# Shaping a nanobody around an exposed tyrosine

A tyrosine stands out from a helix of the target, an Fe-S metabolism associated domain-containing protein from Enterocloster, with leucines, acidic residues and a methionine nearby. The binder is a nanobody, numbered sequentially rather than by an antibody scheme.

Target: MASLQLLYQWCERFHQADLLEQYDILLEQGMKLKEDAAICLEEYKIPGCKVNFYLNVYRREGKLKIRARSDSLLVCGVIAILKEIYEEDTEEICAKGGPMKLVEAIEDRIINPDIKQNGLKKLCEAMEMAAEVR

Starting nanobody: QVQLQESGGGLVQPGGSLRLSCAASGSTFRIKPAGWYRQAPGKQREPVAISASEDETVYAEPVKGRFTISRDNAQNKVYLQMNSLKPEDTAVYYCWLFTDGDDERSWGQGTQVTVSS

All structures and binding effects here are computed, and would need experiments to confirm them. Each round makes replacements in the baseline, the best design so far.

## Round 1

Q: Binder F98, in CDR3, packs against target E28 and M31. Does F to R at position 98 give better predicted affinity than the baseline?

A: No, far poorer, with no reliable pose. Arginine may be a poor substitute for a ring beside methionine.

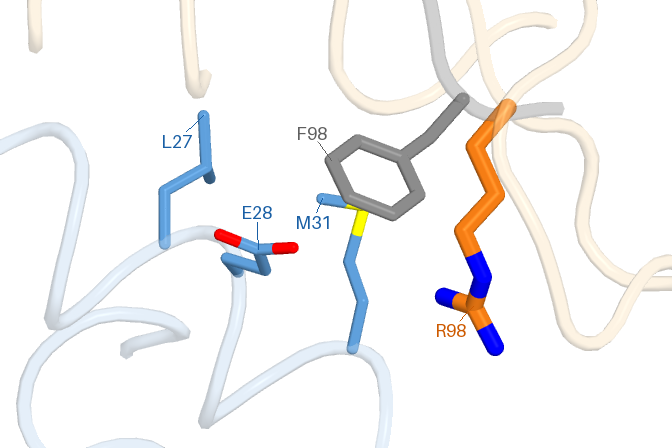
F to R at position 98 near target L27, E28 and M31, with the old side chain gray, the new orange and the target blue. Dashes in these pictures mark polar contacts in a single prediction; only those that persist from model to model count as bonds in the text.

## Round 2

Q: Does F to V at position 98, removing that same ring, make a better predicted binder?

A: No, a worse one. Valine keeps target M31 but loses E28, and binder E56 lets go of target Y23. Valine is probably too short.

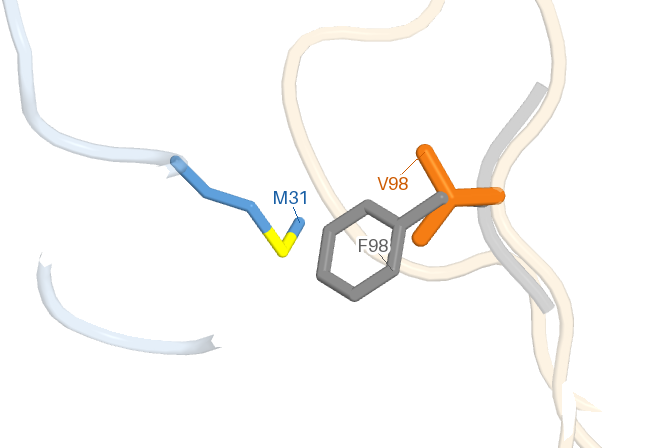
F to V at position 98 beside target M31, with the old binder overlaid on the new pose.

## Round 3

Q: Binder Y59 grazes target L20, and binder T99 grazes M31. What do Y to W at position 59 and T to F at position 99 do to predicted binding?

A: They weaken it, and no dependable pose emerges. The old contacts are too faint to explain why.

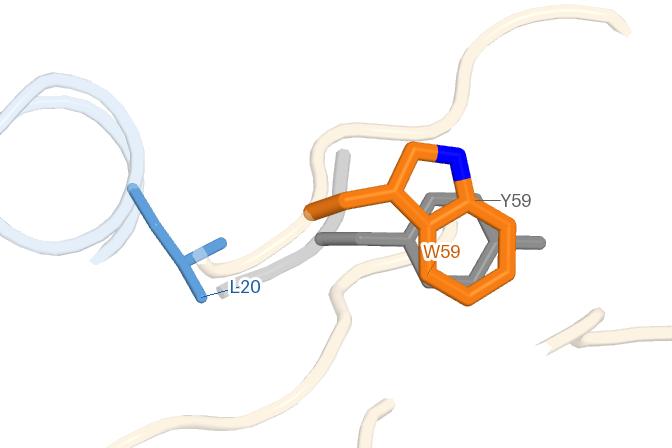
Y to W at position 59 near target L20.

## Round 4

Q: Besides F98's packing, binder D103 brushes target M31 and K32, and binder R105 forms a salt bridge with target D24. Any predicted penalty from F to T at position 98, D to T at 103 and R to K at 105?

A: Yes, a large one, with no trustworthy pose. Losing the ring and shortening the positive side chain could both contribute.

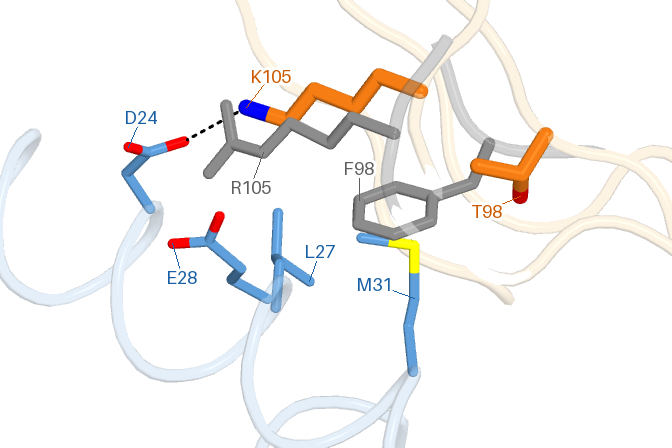
R to K at position 105 and F to T at 98 near target D24, L27, E28 and M31.

## Round 5

Q: Does R to Y at position 105, replacing the partner of target D24, improve predicted affinity?

A: No, it is poorer. The pose shifts and the tyrosine settles against target M31. New packing apparently cannot repay the lost salt bridge.

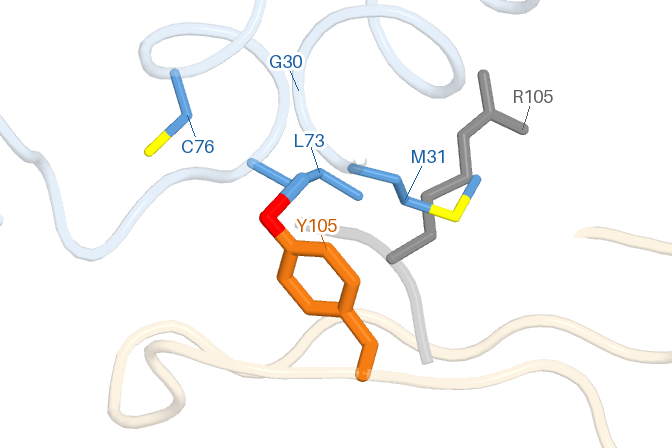
R to Y at position 105 near target M31 and L73, with the old binder overlaid on the new pose.

## Round 6

Q: Do D to G at position 103, near target M31 and K32, and R to Y at 105, opposite target D24, make a better predicted binder?

A: No, a far worse one, without a credible pose. Glycine may loosen a loop already deprived of its charge pairing.

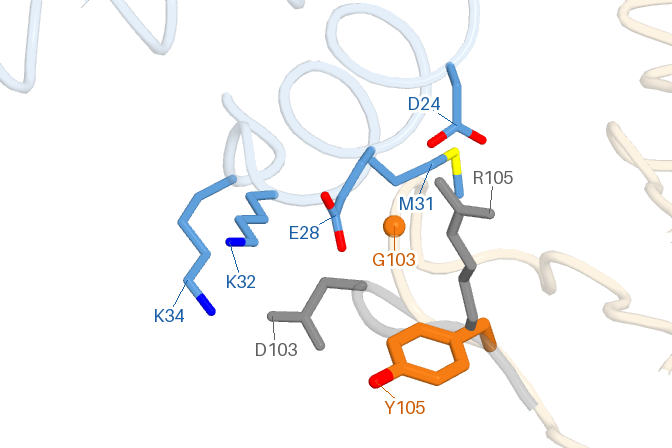
R to Y at position 105 and D to G at 103, overlaid on the earlier pose near target D24, E28, M31 and K32.

## Round 7

Q: In CDR2, I50 rests on target L20, Y23, D24 and L27, and V58 on target L20 and Y23. What do I to Y at position 50 and V to L at 58 do to predicted binding?

A: They weaken it greatly, leaving the pose uncertain. The larger side chains may crowd a snug patch.

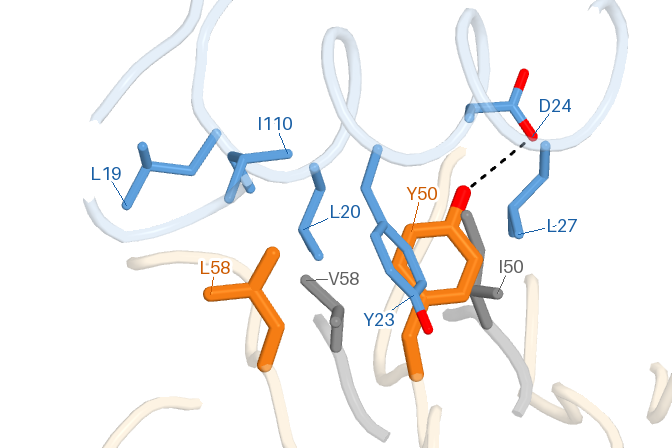
I to Y at position 50 and V to L at 58 near target L20, Y23, D24 and L27.

## Round 8

Q: Binder P33, in CDR1, contacts target L27 and L73, while binder F98 contacts E28 and M31. Any predicted penalty from P to L at position 33 and F to Y at 98?

A: None; it's a bonus, and this becomes the baseline. Binder L33 packs on target L27, and Y98 on target M31 and L73. Binder R105 adds a salt bridge to target E28 and packs on M31. Together the replacements may seat CDR3 better.

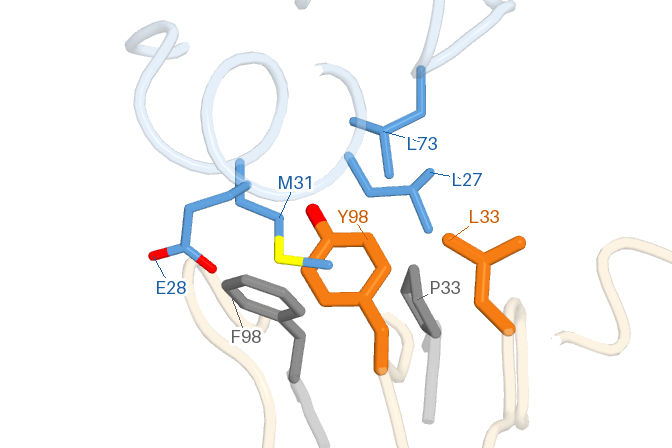
P to L at position 33 and F to Y at 98 among target L27, E28, M31 and L73.

## Round 9

Q: Binder E56 hydrogen-bonds to target Y23. Does E to I at position 56 give better predicted affinity?

A: No, poorer. Isoleucine only skims target Y23, N112 and P113. Its inability to bond with the tyrosine hydroxyl is the likely cost.

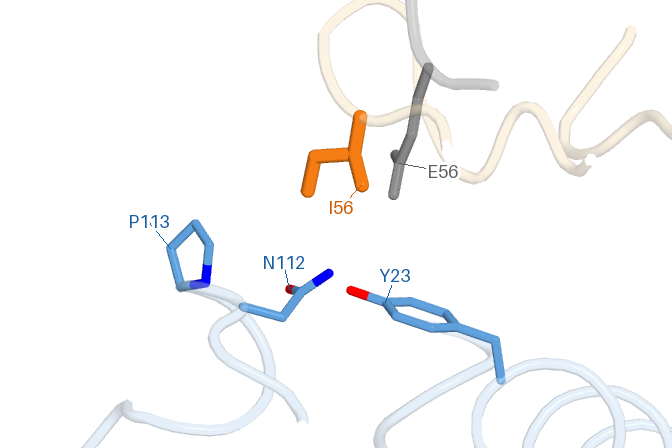
E to I at position 56 near target Y23, N112 and P113.

## Round 10

Q: Binder L33 leans on target L27, and binder Y59 grazes L20. Do L to I at position 33 and Y to R at 59 make a better predicted binder?

A: No, a worse one. Both keep the same contacts, which leaves the decline unexplained.

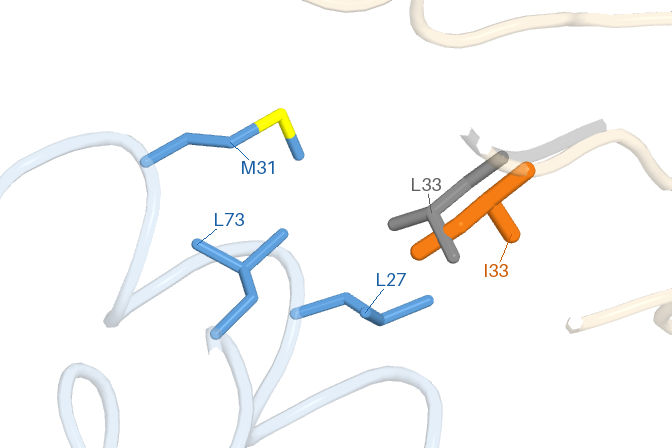
L to I at position 33 near target L27, M31 and L73.

## Round 11

Q: Binder E104 hardly touches target M31. What does E to A at position 104 do to predicted binding?

A: It weakens it. Alanine's contact is equally faint, but binder I50 loses target L27, and binder D103 approaches target E35. Repulsion between those acids may contribute.

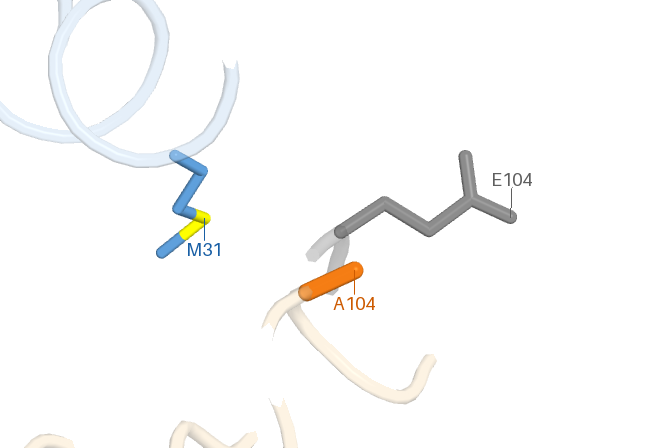
E to A at position 104 near target M31.

## Round 12

Q: Binder Y98 covers target M31 and L73, while binder R105 pairs with D24 and E28 and rests on M31. Any predicted penalty from Y to T at position 98 and R to K at 105?

A: Yes, a penalty. The pose shifts, threonine keeps only target L73, and lysine only M31. The lost salt bridges and smaller packing surface probably matter.

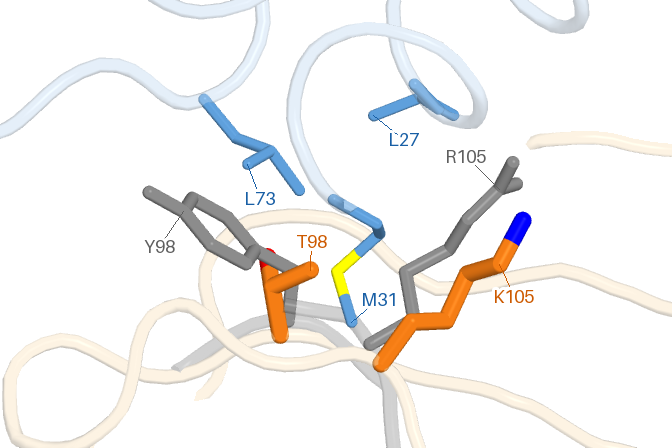
Y to T at position 98 and R to K at 105 near target L27, M31 and L73, with the old binder overlaid on the new pose.

## Round 13

Q: Binder I50 contacts target L20, Y23 and L27, binder E56 bonds to Y23, and binder D103 brushes M31. Do I to F at position 50, E to K at 56 and D to N at 103 improve predicted affinity?

A: No, it is far poorer. Phenylalanine still packs, but lysine trades target Y23 for the I111 backbone, and binder R105 loses target E28. These polar losses may outweigh the packing.

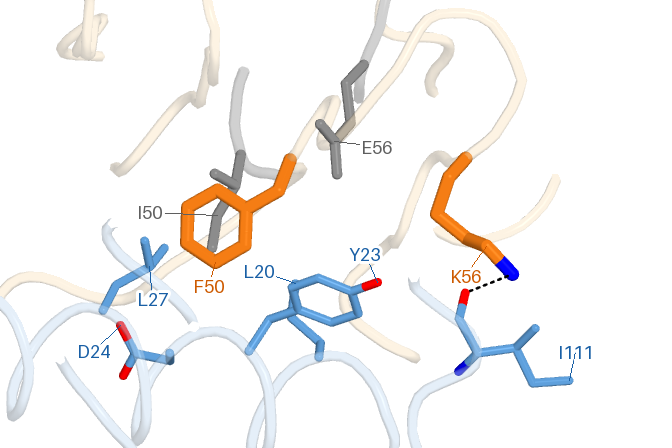
I to F at position 50 and E to K at 56 near target L20, Y23, D24, L27 and I111.

## Round 14

Q: Binder E56 bonds to target Y23, while binder Y59 and E104 skim L20 and M31, respectively. Do E to Q at position 56, Y to F at 59 and E to Q at 104 make a better predicted binder?

A: No, a worse one. Glutamine 56 bonds to target Y23 and the I111 backbone, but packing on target D24, L27 and M31 thins elsewhere. Extra hydrogen bonds seemingly do not compensate.

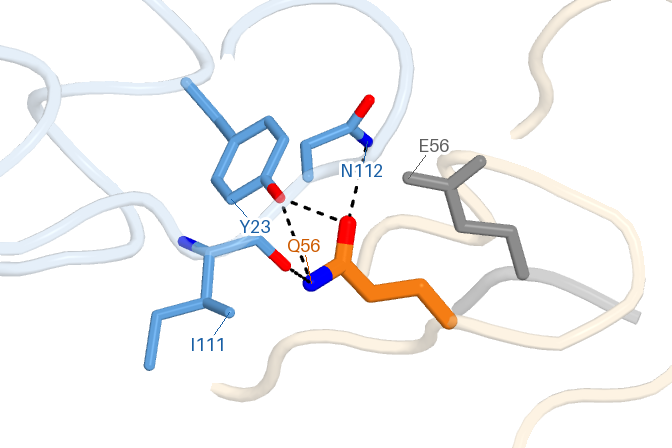
E to Q at position 56 near target Y23, I111 and N112.

## Round 15

Q: Binder L33 packs on target L27, while binder D103 and E104 brush M31. What do L to I at position 33, D to T at 103 and E to G at 104 do to predicted binding?

A: They strengthen it, giving a new baseline. Contacts are essentially unchanged. Shedding negative charge near an acidic surface may help, though no single replacement can be credited.

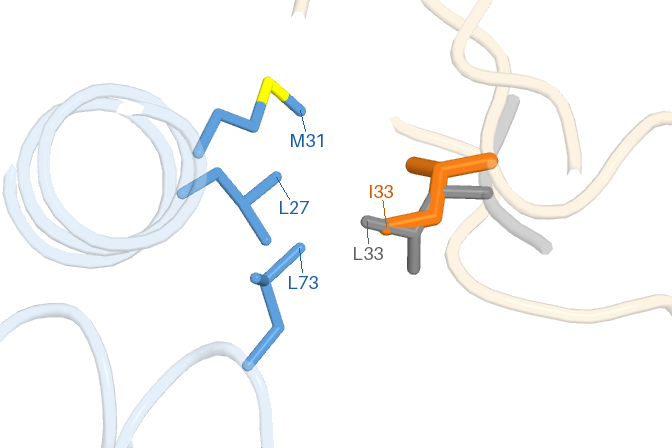
L to I at position 33 beside target L27, M31 and L73.

## Round 16

Q: Binder A52, in CDR2, touches target Y23. Any predicted penalty from A to Y at position 52?

A: None; it's a bonus, and the baseline advances. The ring packs on target Y23, L27 and L74, and the residue hydrogen-bonds to S72. Binder E56 now bonds to target Y23 and N112. Tyrosine appears to fill space that alanine left empty.

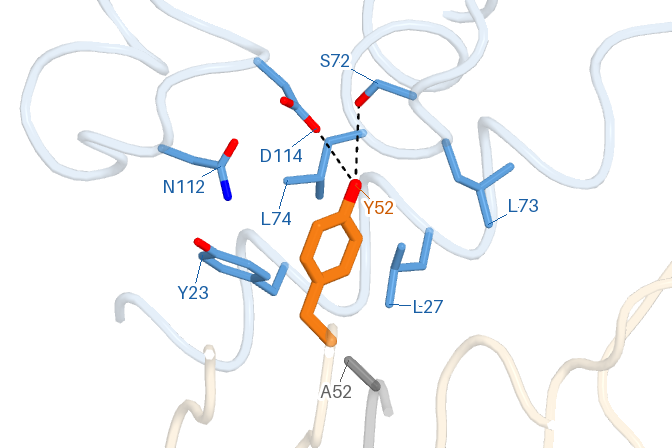
A to Y at position 52 among target Y23, L27, S72 and L74.

## Round 17

Q: Binder I50 lies against the target's Y23 helix, binder Y59 grazes L20, and binder R105 grips D24, E28 and M31. Do I to D at position 50, Y to M at 59 and R to Y at 105 improve predicted affinity?

A: No, it is far poorer, with no reliable pose. Putting an acid beside target D24 while removing the arginine plausibly upsets both packing and charge balance.

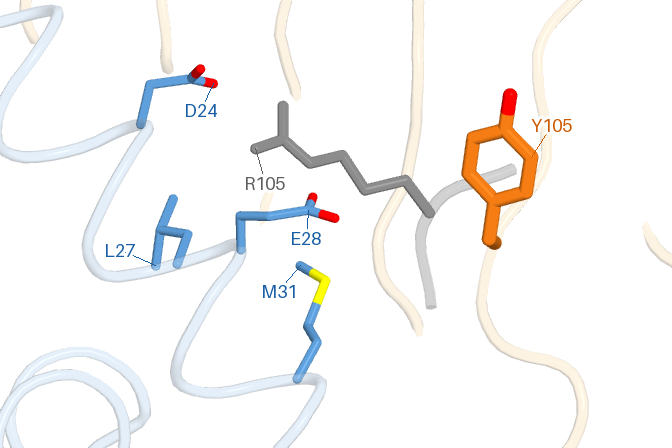
R to Y at position 105, overlaid on the earlier pose near target D24, L27, E28 and M31.

## Round 18

Q: Binder Y52 engages target Y23, L27, S72 and L74; binder D102 has no lasting contact, and T103 skims target M31. Do Y to P at position 52, D to S at 102 and T to S at 103 make a better predicted binder?

A: No, a far worse one. Proline reaches only target Y23, and binder I50 loses that residue. The missing ring is the likeliest cause, though it is not tested alone.

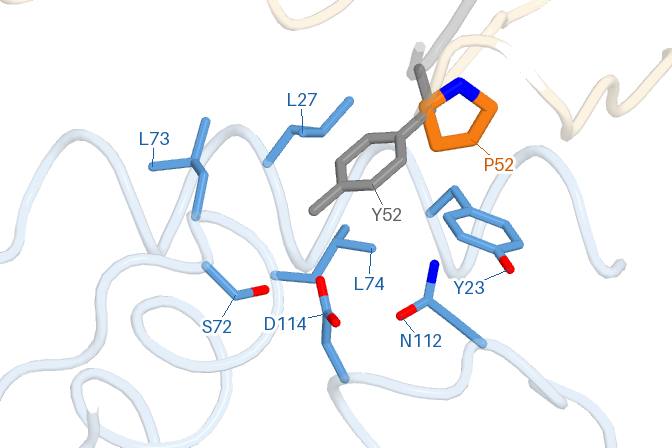
Y to P at position 52 near target Y23, L27, S72 and L74.

## What this target wants

The best design comes from round 16 and carries binder I33, Y52, Y98, T103 and G104. Its modelled interface is confident, and its predicted binding is far better than the start's.

Final nanobody: QVQLQESGGGLVQPGGSLRLSCAASGSTFRIKIAGWYRQAPGKQREPVAISYSEDETVYAEPVKGRFTISRDNAQNKVYLQMNSLKPEDTAVYYCWLYTDGDTGRSWGQGTQVTVSS

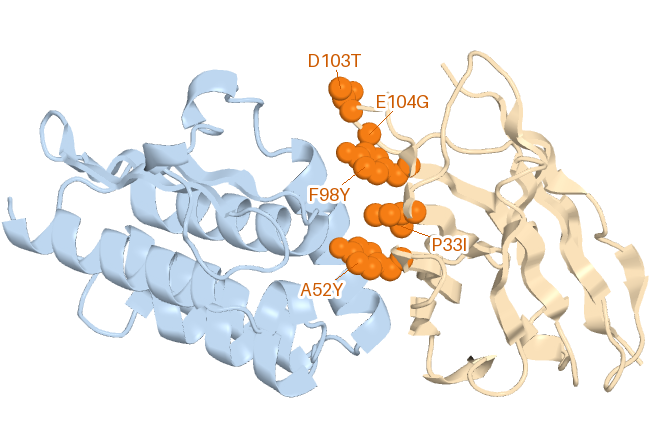
The final complex, with the target pale blue, the binder pale orange and changed side chains as orange spheres.

The predictions favor compact hydrophobic side chains at binder positions 33, 50 and 58, covering target L19, L20, Y23 and L27. Framework Y37 and P47, never varied, support this patch around target D24. Tyrosine suits position 52, reaching target L74 and S72, and position 98, against target M31 and L73.

They also favor glutamate at binder position 56 for target Y23 and N112, and arginine at 105 for target D24 and E28. Neutral residues at 103 and 104 appear acceptable together.

Avoid shrinking the rings at 52 and 98 or replacing E56 or R105. Aromatic or acidic residues at 50 and replacements at 59 also look unpromising, though they are tested only in combinations.